# Tuning a nanobody against a UPF0102 protein

The target is DRI71_00315, a UPF0102 family protein from Bacteroidota. The site centres on a helix that mixes acidic and hydrophobic side chains, and extends to nearby loops, strands and the end of the chain.

Target sequence: MINRKRIGDRGEDNAVNFLLANGYEVLQRNFRFGRGEVDIIAQKSEILVFIEVKTRKNTNYGYPETFLSEPQQERIHLAAEEYVIQNKWQGNIRFDIISILWDADTSNFEHFEDAF

Starting nanobody: QVQLVETGGGLVQPGGSLRLSCTASGFTYPILRMTWYRQAPGKQRELVAVIYFHRGRTNYTDSVRGRFTISRDNTKNMVYLQMNSLKPEDTAVYYCNVYRDDSWGQGTQVTVSS

Structure prediction before any mutation:
Amino acid sequence: MINRKRIGDRGEDNAVNFLLANGYEVLQRNFRFGRGEVDIIAQKSEILVFIEVKTRKNTNYGYPETFLSEPQQERIHLAAEEYVIQNKWQGNIRFDIISILWDADTSNFEHFEDAF
Amino acid sequence: QVQLVETGGGLVQPGGSLRLSCTASGFTYPILRMTWYRQAPGKQRELVAVIYFHRGRTNYTDSVRGRFTISRDNTKNMVYLQMNSLKPEDTAVYYCNVYRDDSWGQGTQVTVSS
Repeated sequence: MINRKRIGDRGEDNAVNFLLANGYEVLQRNFRFGRGEVDIIAQKSEILVFIEVKTRKNTNYGYPETFLSEPQQERIHLAAEEYVIQNKWQGNIRFDIISILWDADTSNFEHFEDAF
Repeated sequence: QVQLVETGGGLVQPGGSLRLSCTASGFTYPILRMTWYRQAPGKQRELVAVIYFHRGRTNYTDSVRGRFTISRDNTKNMVYLQMNSLKPEDTAVYYCNVYRDDSWGQGTQVTVSS
């Protein structure tokens, strides 16, 4: 039996493994500050990447921004601003979405770089 | 230290236009977005418009959508608010902001009155 919390945790863990396999260093997970929150903060080369993970049950091949509402994007931007200041980051940044099509025994990953 | 300077306010008749400017300086980190807020006497400060520097997305509060346009000039580190079809209810002090509400400028007064 799979409950909703375990499905969410498995999705995020799978996204981390996908990132590591693709040459990213995962710096932090579930970063929060005030109203700001972001699922994964990672780095590849000299780019700091703020990543939101979306688990979906149906195919949706529209623009990646349709996965995130404006309030969700705002929260991620707030988290990114705080992280950049706290860590004195001076380099480039990027905002990505990892979409996981979740079905009992299978998962398909789509990594939308520079999605929002 | 980040400093925010708002200019361009004034007295204008209903239906008129004004263009506000925001200059921000003193950054020690990348600016990811800029917002315009306004505050009428006796009211809470409210969001008016936002521009996200990464991809240039904009958003507006419903009462100004279609009348106001936020934009930026990357070469001068400036953000603008073009205000058209002004109404008396747009009367307020206008502020720009780049991060947290503890970094505010003096604001610029906009008064819409016949």

Both the structures and the binding changes here are computed by a model, not measured. Residues are numbered sequentially along each chain, not by an antibody scheme.

At the start, the binder's CDR1 and CDR3 loops lie against the target helix around E81, E82, V84 and I85, while CDR2 reaches the target's D114 and F116. Each step mutates the working design, meaning the best binder so far.

## Step 1: R55I

The R55I variant is predicted to bind less tightly than the starting design. In CDR2, R55 forms a salt bridge with target E65, hydrogen-bonds to the backbone of D114 and rests against F116. Isoleucine's side chain cannot make those polar links, which may explain the loss, though the model cannot place the variant reliably. R55 stays.

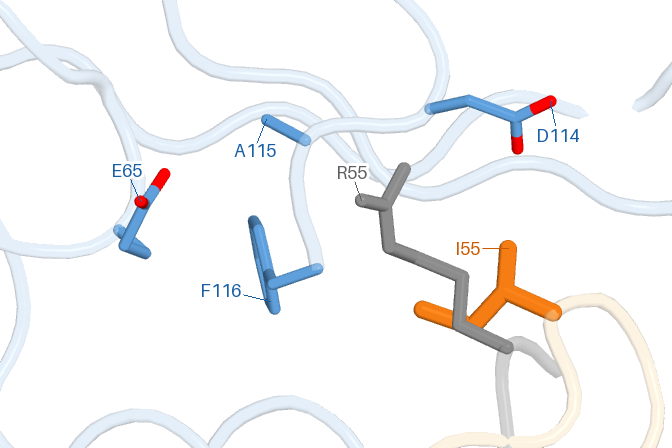
R55I beside target E65, D114, A115 and F116, with the old side chain in gray, the new one in orange and target residues in blue. These views use one predicted model apiece and draw its polar contacts as dashes; the text follows the consensus of the predictions, so the two can differ.

## Step 2: R100P

Relative to the working design, R100P weakens the predicted interaction. R100, in CDR3, lies against target F33 and pairs with the charge of E82. The variant's binding position is uncertain, but proline removes the charge and restricts the backbone, so it may distort the loop. The mutation is dropped.

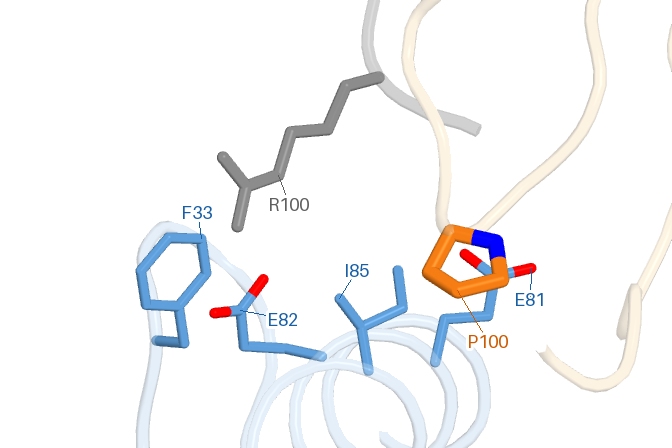
R100P laid onto the earlier design's pose, with target F33, E81, E82 and I85.

## Step 3: D101S

In the D101S variant, the binder's modelled hold on the target is stronger. Neither aspartate nor serine makes lasting contact from this CDR3 position, and the changes appear elsewhere. Binder N59 gains a hydrogen bond to target E74, which loses its links to binder R33 and Y52. Binder Y99 and R100 settle against target L78 and I85, respectively.

Removing a negative charge near an acidic helix plausibly eases repulsion. D101S joins the working design.

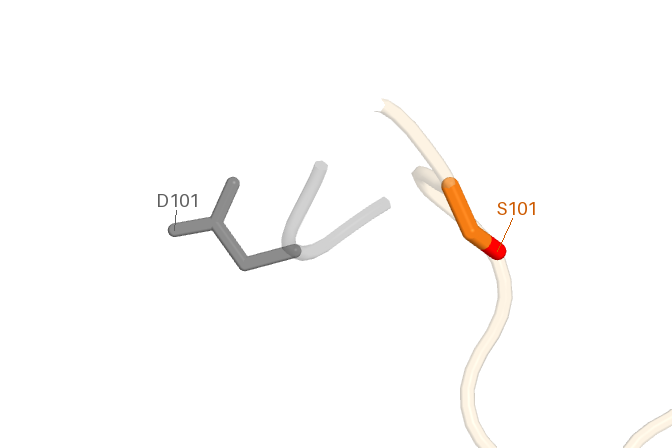
D101S with the old binder laid onto the new pose and no target residue close enough to draw.

## Step 4: Y99I

Y99I comes out far looser than the working design in the prediction. In CDR3, Y99 spreads across target L78, E81, E82 and I85 and hydrogen-bonds to E82. No dependable pose emerges with isoleucine, which probably lacks both the breadth and the polar tip this patch favors. Y99 stays.

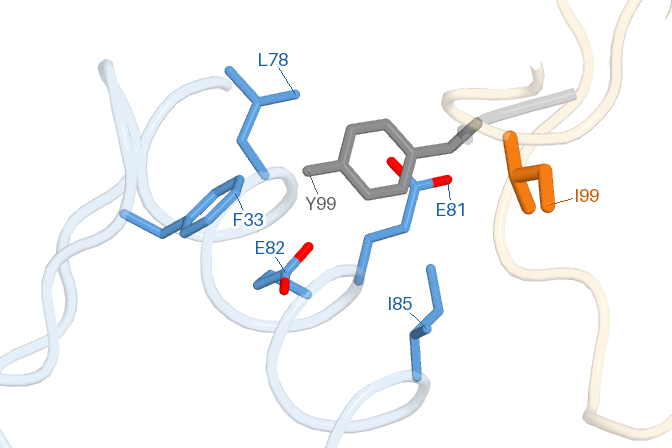
Y99I with target F33, L78, E81, E82 and I85.

## Step 5: Y99F

For binding the target, Y99F is expected to be inferior to the working design. Phenylalanine covers the same helix residues and adds target F33, but the hydrogen bond to E82 disappears with the hydroxyl. The penalty is smaller than isoleucine's, suggesting that ring and hydroxyl both contribute. Tyrosine is kept.

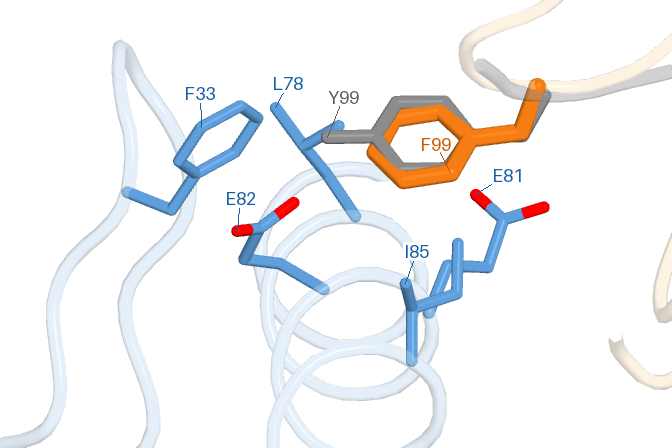
Y99F with target F33, L78, E81, E82 and I85.

## Step 6: Y29N

According to the model, Y29N greatly diminishes binding. Y29, in CDR1, leans on target I85, and the asparagine variant finds no convincing placement. A small polar amide is probably a poor cover for this hydrophobic part of the helix. The working design is unchanged.

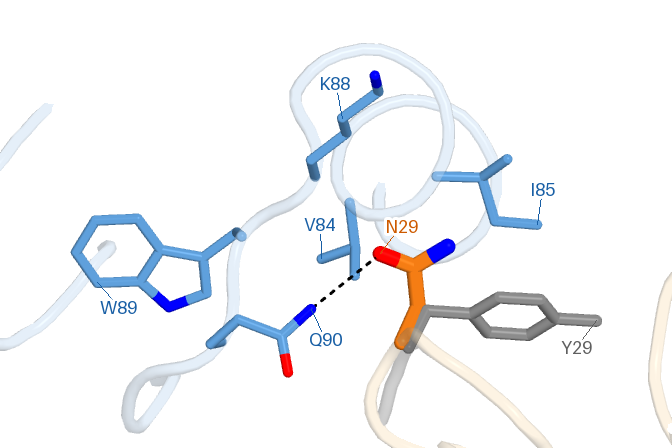
Y29N with target V84, I85, K88, W89 and Q90.

## Step 7: P30R

The P30R variant is predicted to bind far more tightly than the working design. In CDR1, P30 sits against target V84, W89 and Q90. Arginine instead lies along target Q90 and G91 and hydrogen-bonds to N92 and the backbone of G91, while its own backbone bonds to that of W89.

Nearby, the backbone of binder F27 gains a hydrogen bond to target Q90, and binder Y29 extends its contact to target V84 and K88. In exchange, binder L32, Y52 and H54 lose links to target A80, H77 and D114, respectively.

Proline has no backbone NH to donate, whereas arginine offers both that and a long side chain rich in donors. This likely suits the target's loop. P30R is carried forward.

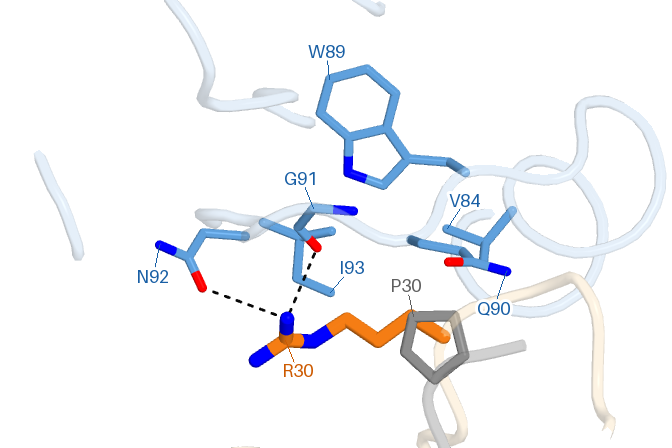
P30R with target V84, W89, Q90, G91, N92 and I93.

## Step 8: Y29F

Compared with the working design, Y29F makes the computed interaction much weaker. Y29 now nestles against target V84, I85 and K88, while the phenylalanine variant cannot be positioned with confidence. Only the hydroxyl is removed, and it has no evident hydrogen bond to the target, so the contacts do not explain the loss. Y29 stays.

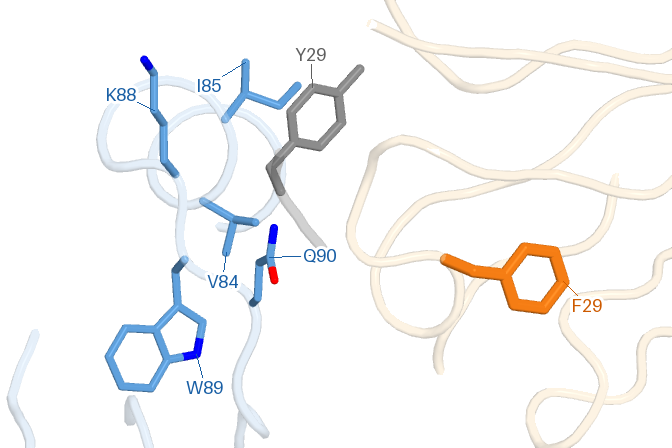
Y29F laid onto the earlier design's pose, with target V84, I85, K88, W89 and Q90.

## Step 9: T28P

With T28P, the binder's predicted hold is stronger. Threonine and proline alike only graze target K88, W89 and Q90, so direct contact does not account for the gain. Proline may steady CDR1 in a shape that serves its neighbours. T28P enters the working design.

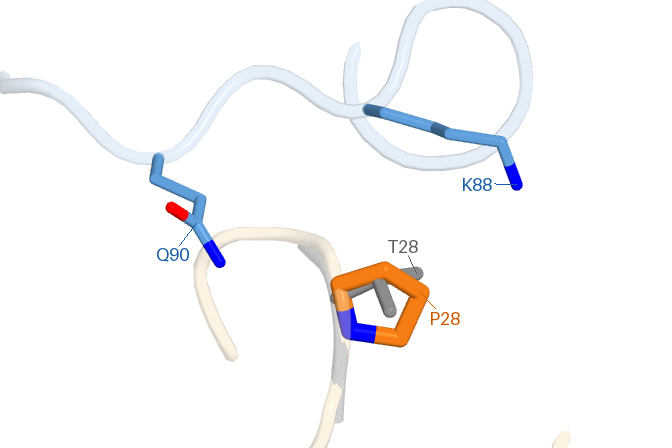
T28P with target K88 and Q90.

## Step 10: R100G

R100G is probably indistinguishable from the working design in modelled binding. Arginine's salt bridge to target E82 and its contact with I85 give way to a glycine that just brushes I85. The side chain therefore seems dispensable here, which suggests that proline's earlier penalty comes from its backbone constraint. With no gain, the working design keeps R100.

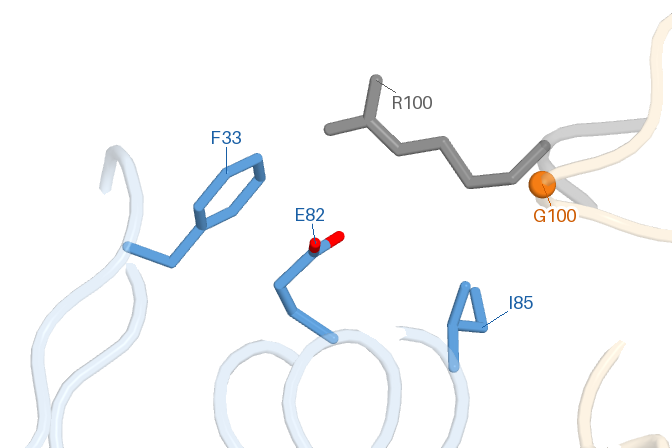
R100G with target F33, E82 and I85.

## Step 11: Y29F

In predicted binding, Y29F leaves the binder far inferior to the working design, which now includes P28. Tyrosine still meets target V84, I85 and K88, and phenylalanine again yields no trustworthy arrangement. The repeat strengthens the case that the hydroxyl matters, without revealing why. The mutation is discarded.

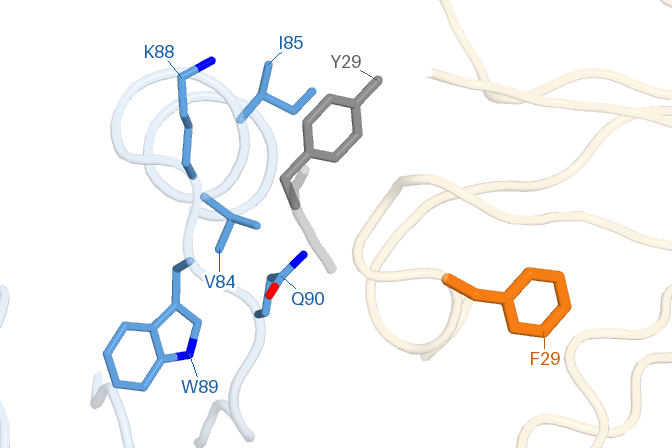
Y29F laid onto the earlier design's pose, beside target V84, I85, K88, W89 and Q90.

## Step 12: R100W

From what the model says, R100W likely diminishes binding. Tryptophan keeps contact with target I85 and adds F33, but replaces the salt bridge to E82 with a hydrogen bond. Since glycine is tolerated, lost charge alone is an unlikely cause. The rigid, bulky ring may simply fit awkwardly. R100 remains.

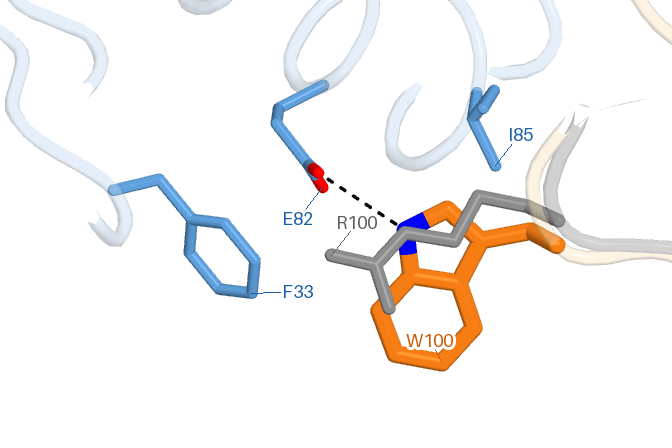
R100W with target F33, E82 and I85.

## Step 13: L32W

The L32W variant is expected to bind far less tightly than the working design. L32, in CDR1, fits among target E81, V84 and I93, where helix meets strand. Tryptophan touches these and reaches A80 and F95 too.

However, binder R30 gives up contact with target G91 and its hydrogen bond to N92 while picking up I93, and binder H54 parts from target H77. The larger ring seems to crowd the site at the expense of other interactions. Leucine is kept.

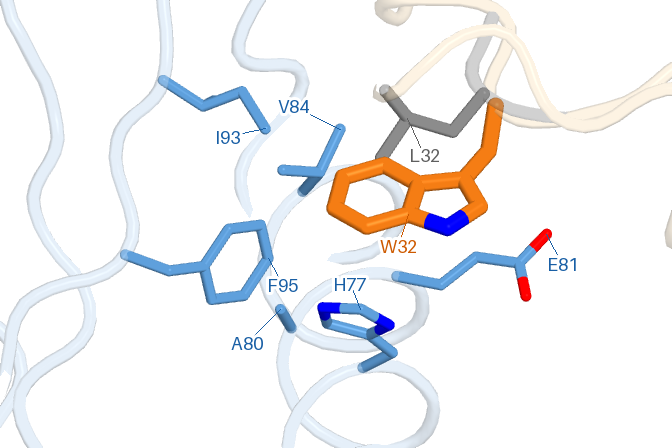
L32W with target H77, A80, E81, V84, I93 and F95.

## Step 14: R55W

Relative to the working design, R55W leaves the predicted interaction about as strong. By now, R55 engages both the backbone and the charge of target D114 and lies against F116. Tryptophan instead settles on target Q73, E74 and H77, hydrogen-bonding to Q73. Binder H54 trades target H77 and F116 for I93.

The new helix contacts may offset those lost, a compensation the smaller isoleucine perhaps cannot offer. R55 stays.

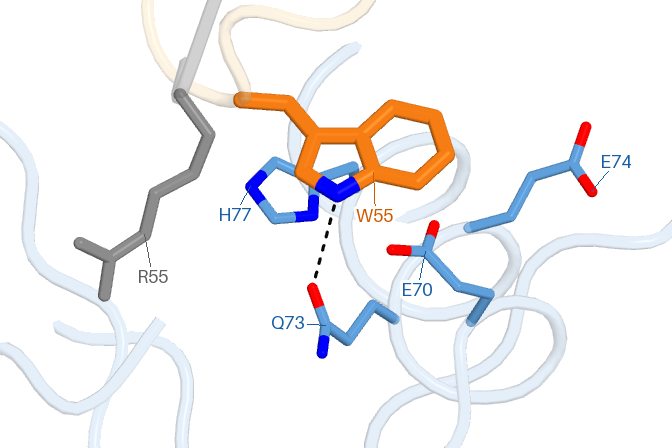
R55W with the old binder laid onto the new pose, beside target E70, Q73, E74 and H77.

## Step 15: Y99N

In the Y99N variant, the computed hold on the target is much weaker. Asparagine still touches target E81 but loses tyrosine's contact with I85 and its hydrogen bond to E82. Binder F27 also loses its bond to target Q90, and binder H54 no longer rests against target H77 and F116.

Binder R33 and Y52 regain target E74, and binder L32 regains target A80, but this does not make up the difference. Polarity without a ring appears insufficient, and Y99 is retained.

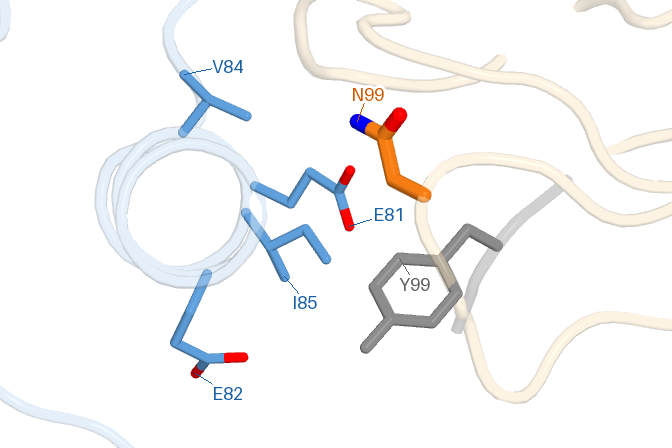
Y99N with target E81, E82, V84 and I85.

## Step 16: R33Y

The model flags R33Y as far looser than the working design. Binder R33, in CDR1, lies along target E81 and forms a salt bridge with it. The tyrosine variant has no reliable pose to inspect, but leaving that glutamate without its positive partner is a plausible cause. R33 stays.

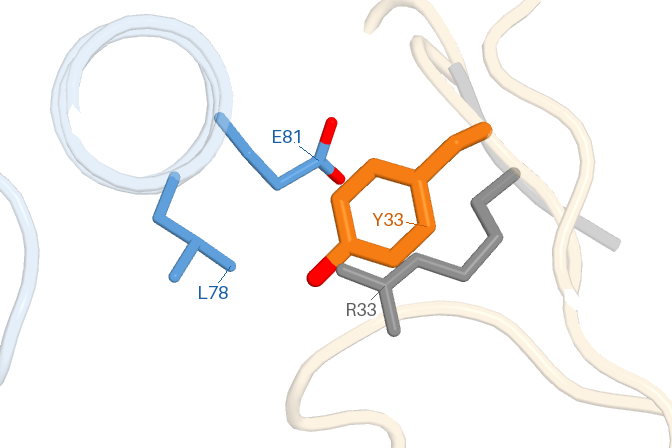
R33Y with target L78 and E81.

## The final design

The best design is the one reached in step 9. It carries T28P, P30R and D101S, has a confidently modelled interface and is predicted to bind far better than the start.

Final sequence: QVQLVETGGGLVQPGGSLRLSCTASGFPYRILRMTWYRQAPGKQRELVAVIYFHRGRTNYTDSVRGRFTISRDNTKNMVYLQMNSLKPEDTAVYYCNVYRSDSWGQGTQVTVSS

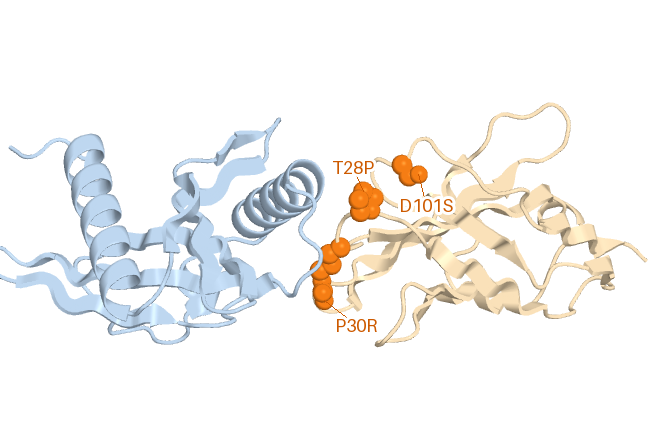
The final complex, with the target in pale blue, the binder in pale orange and the side chains that differ from the start as orange spheres.

## What this target wants

Along the target helix, the predictions favor tyrosines at binder positions 29 and 99, where even phenylalanine falls short. They also favor arginine at 33, facing target E81, and the moderate bulk of leucine at 32. Against the target loop from W89 to N92, a hydrogen-bonding arginine at binder position 30 gives the largest predicted gain.

Binder positions with little direct contact count too: the model prefers proline to threonine at 28, and neutral serine to aspartate at 101. There is some latitude at 55, where tryptophan matches arginine, and at 100, where glycine does.

The predictions argue against replacing either tyrosine, swapping R33 for tyrosine, putting isoleucine at 55 or proline at 100, and placing tryptophan at 32 or 100, where touching more of the target comes with weaker modelled binding.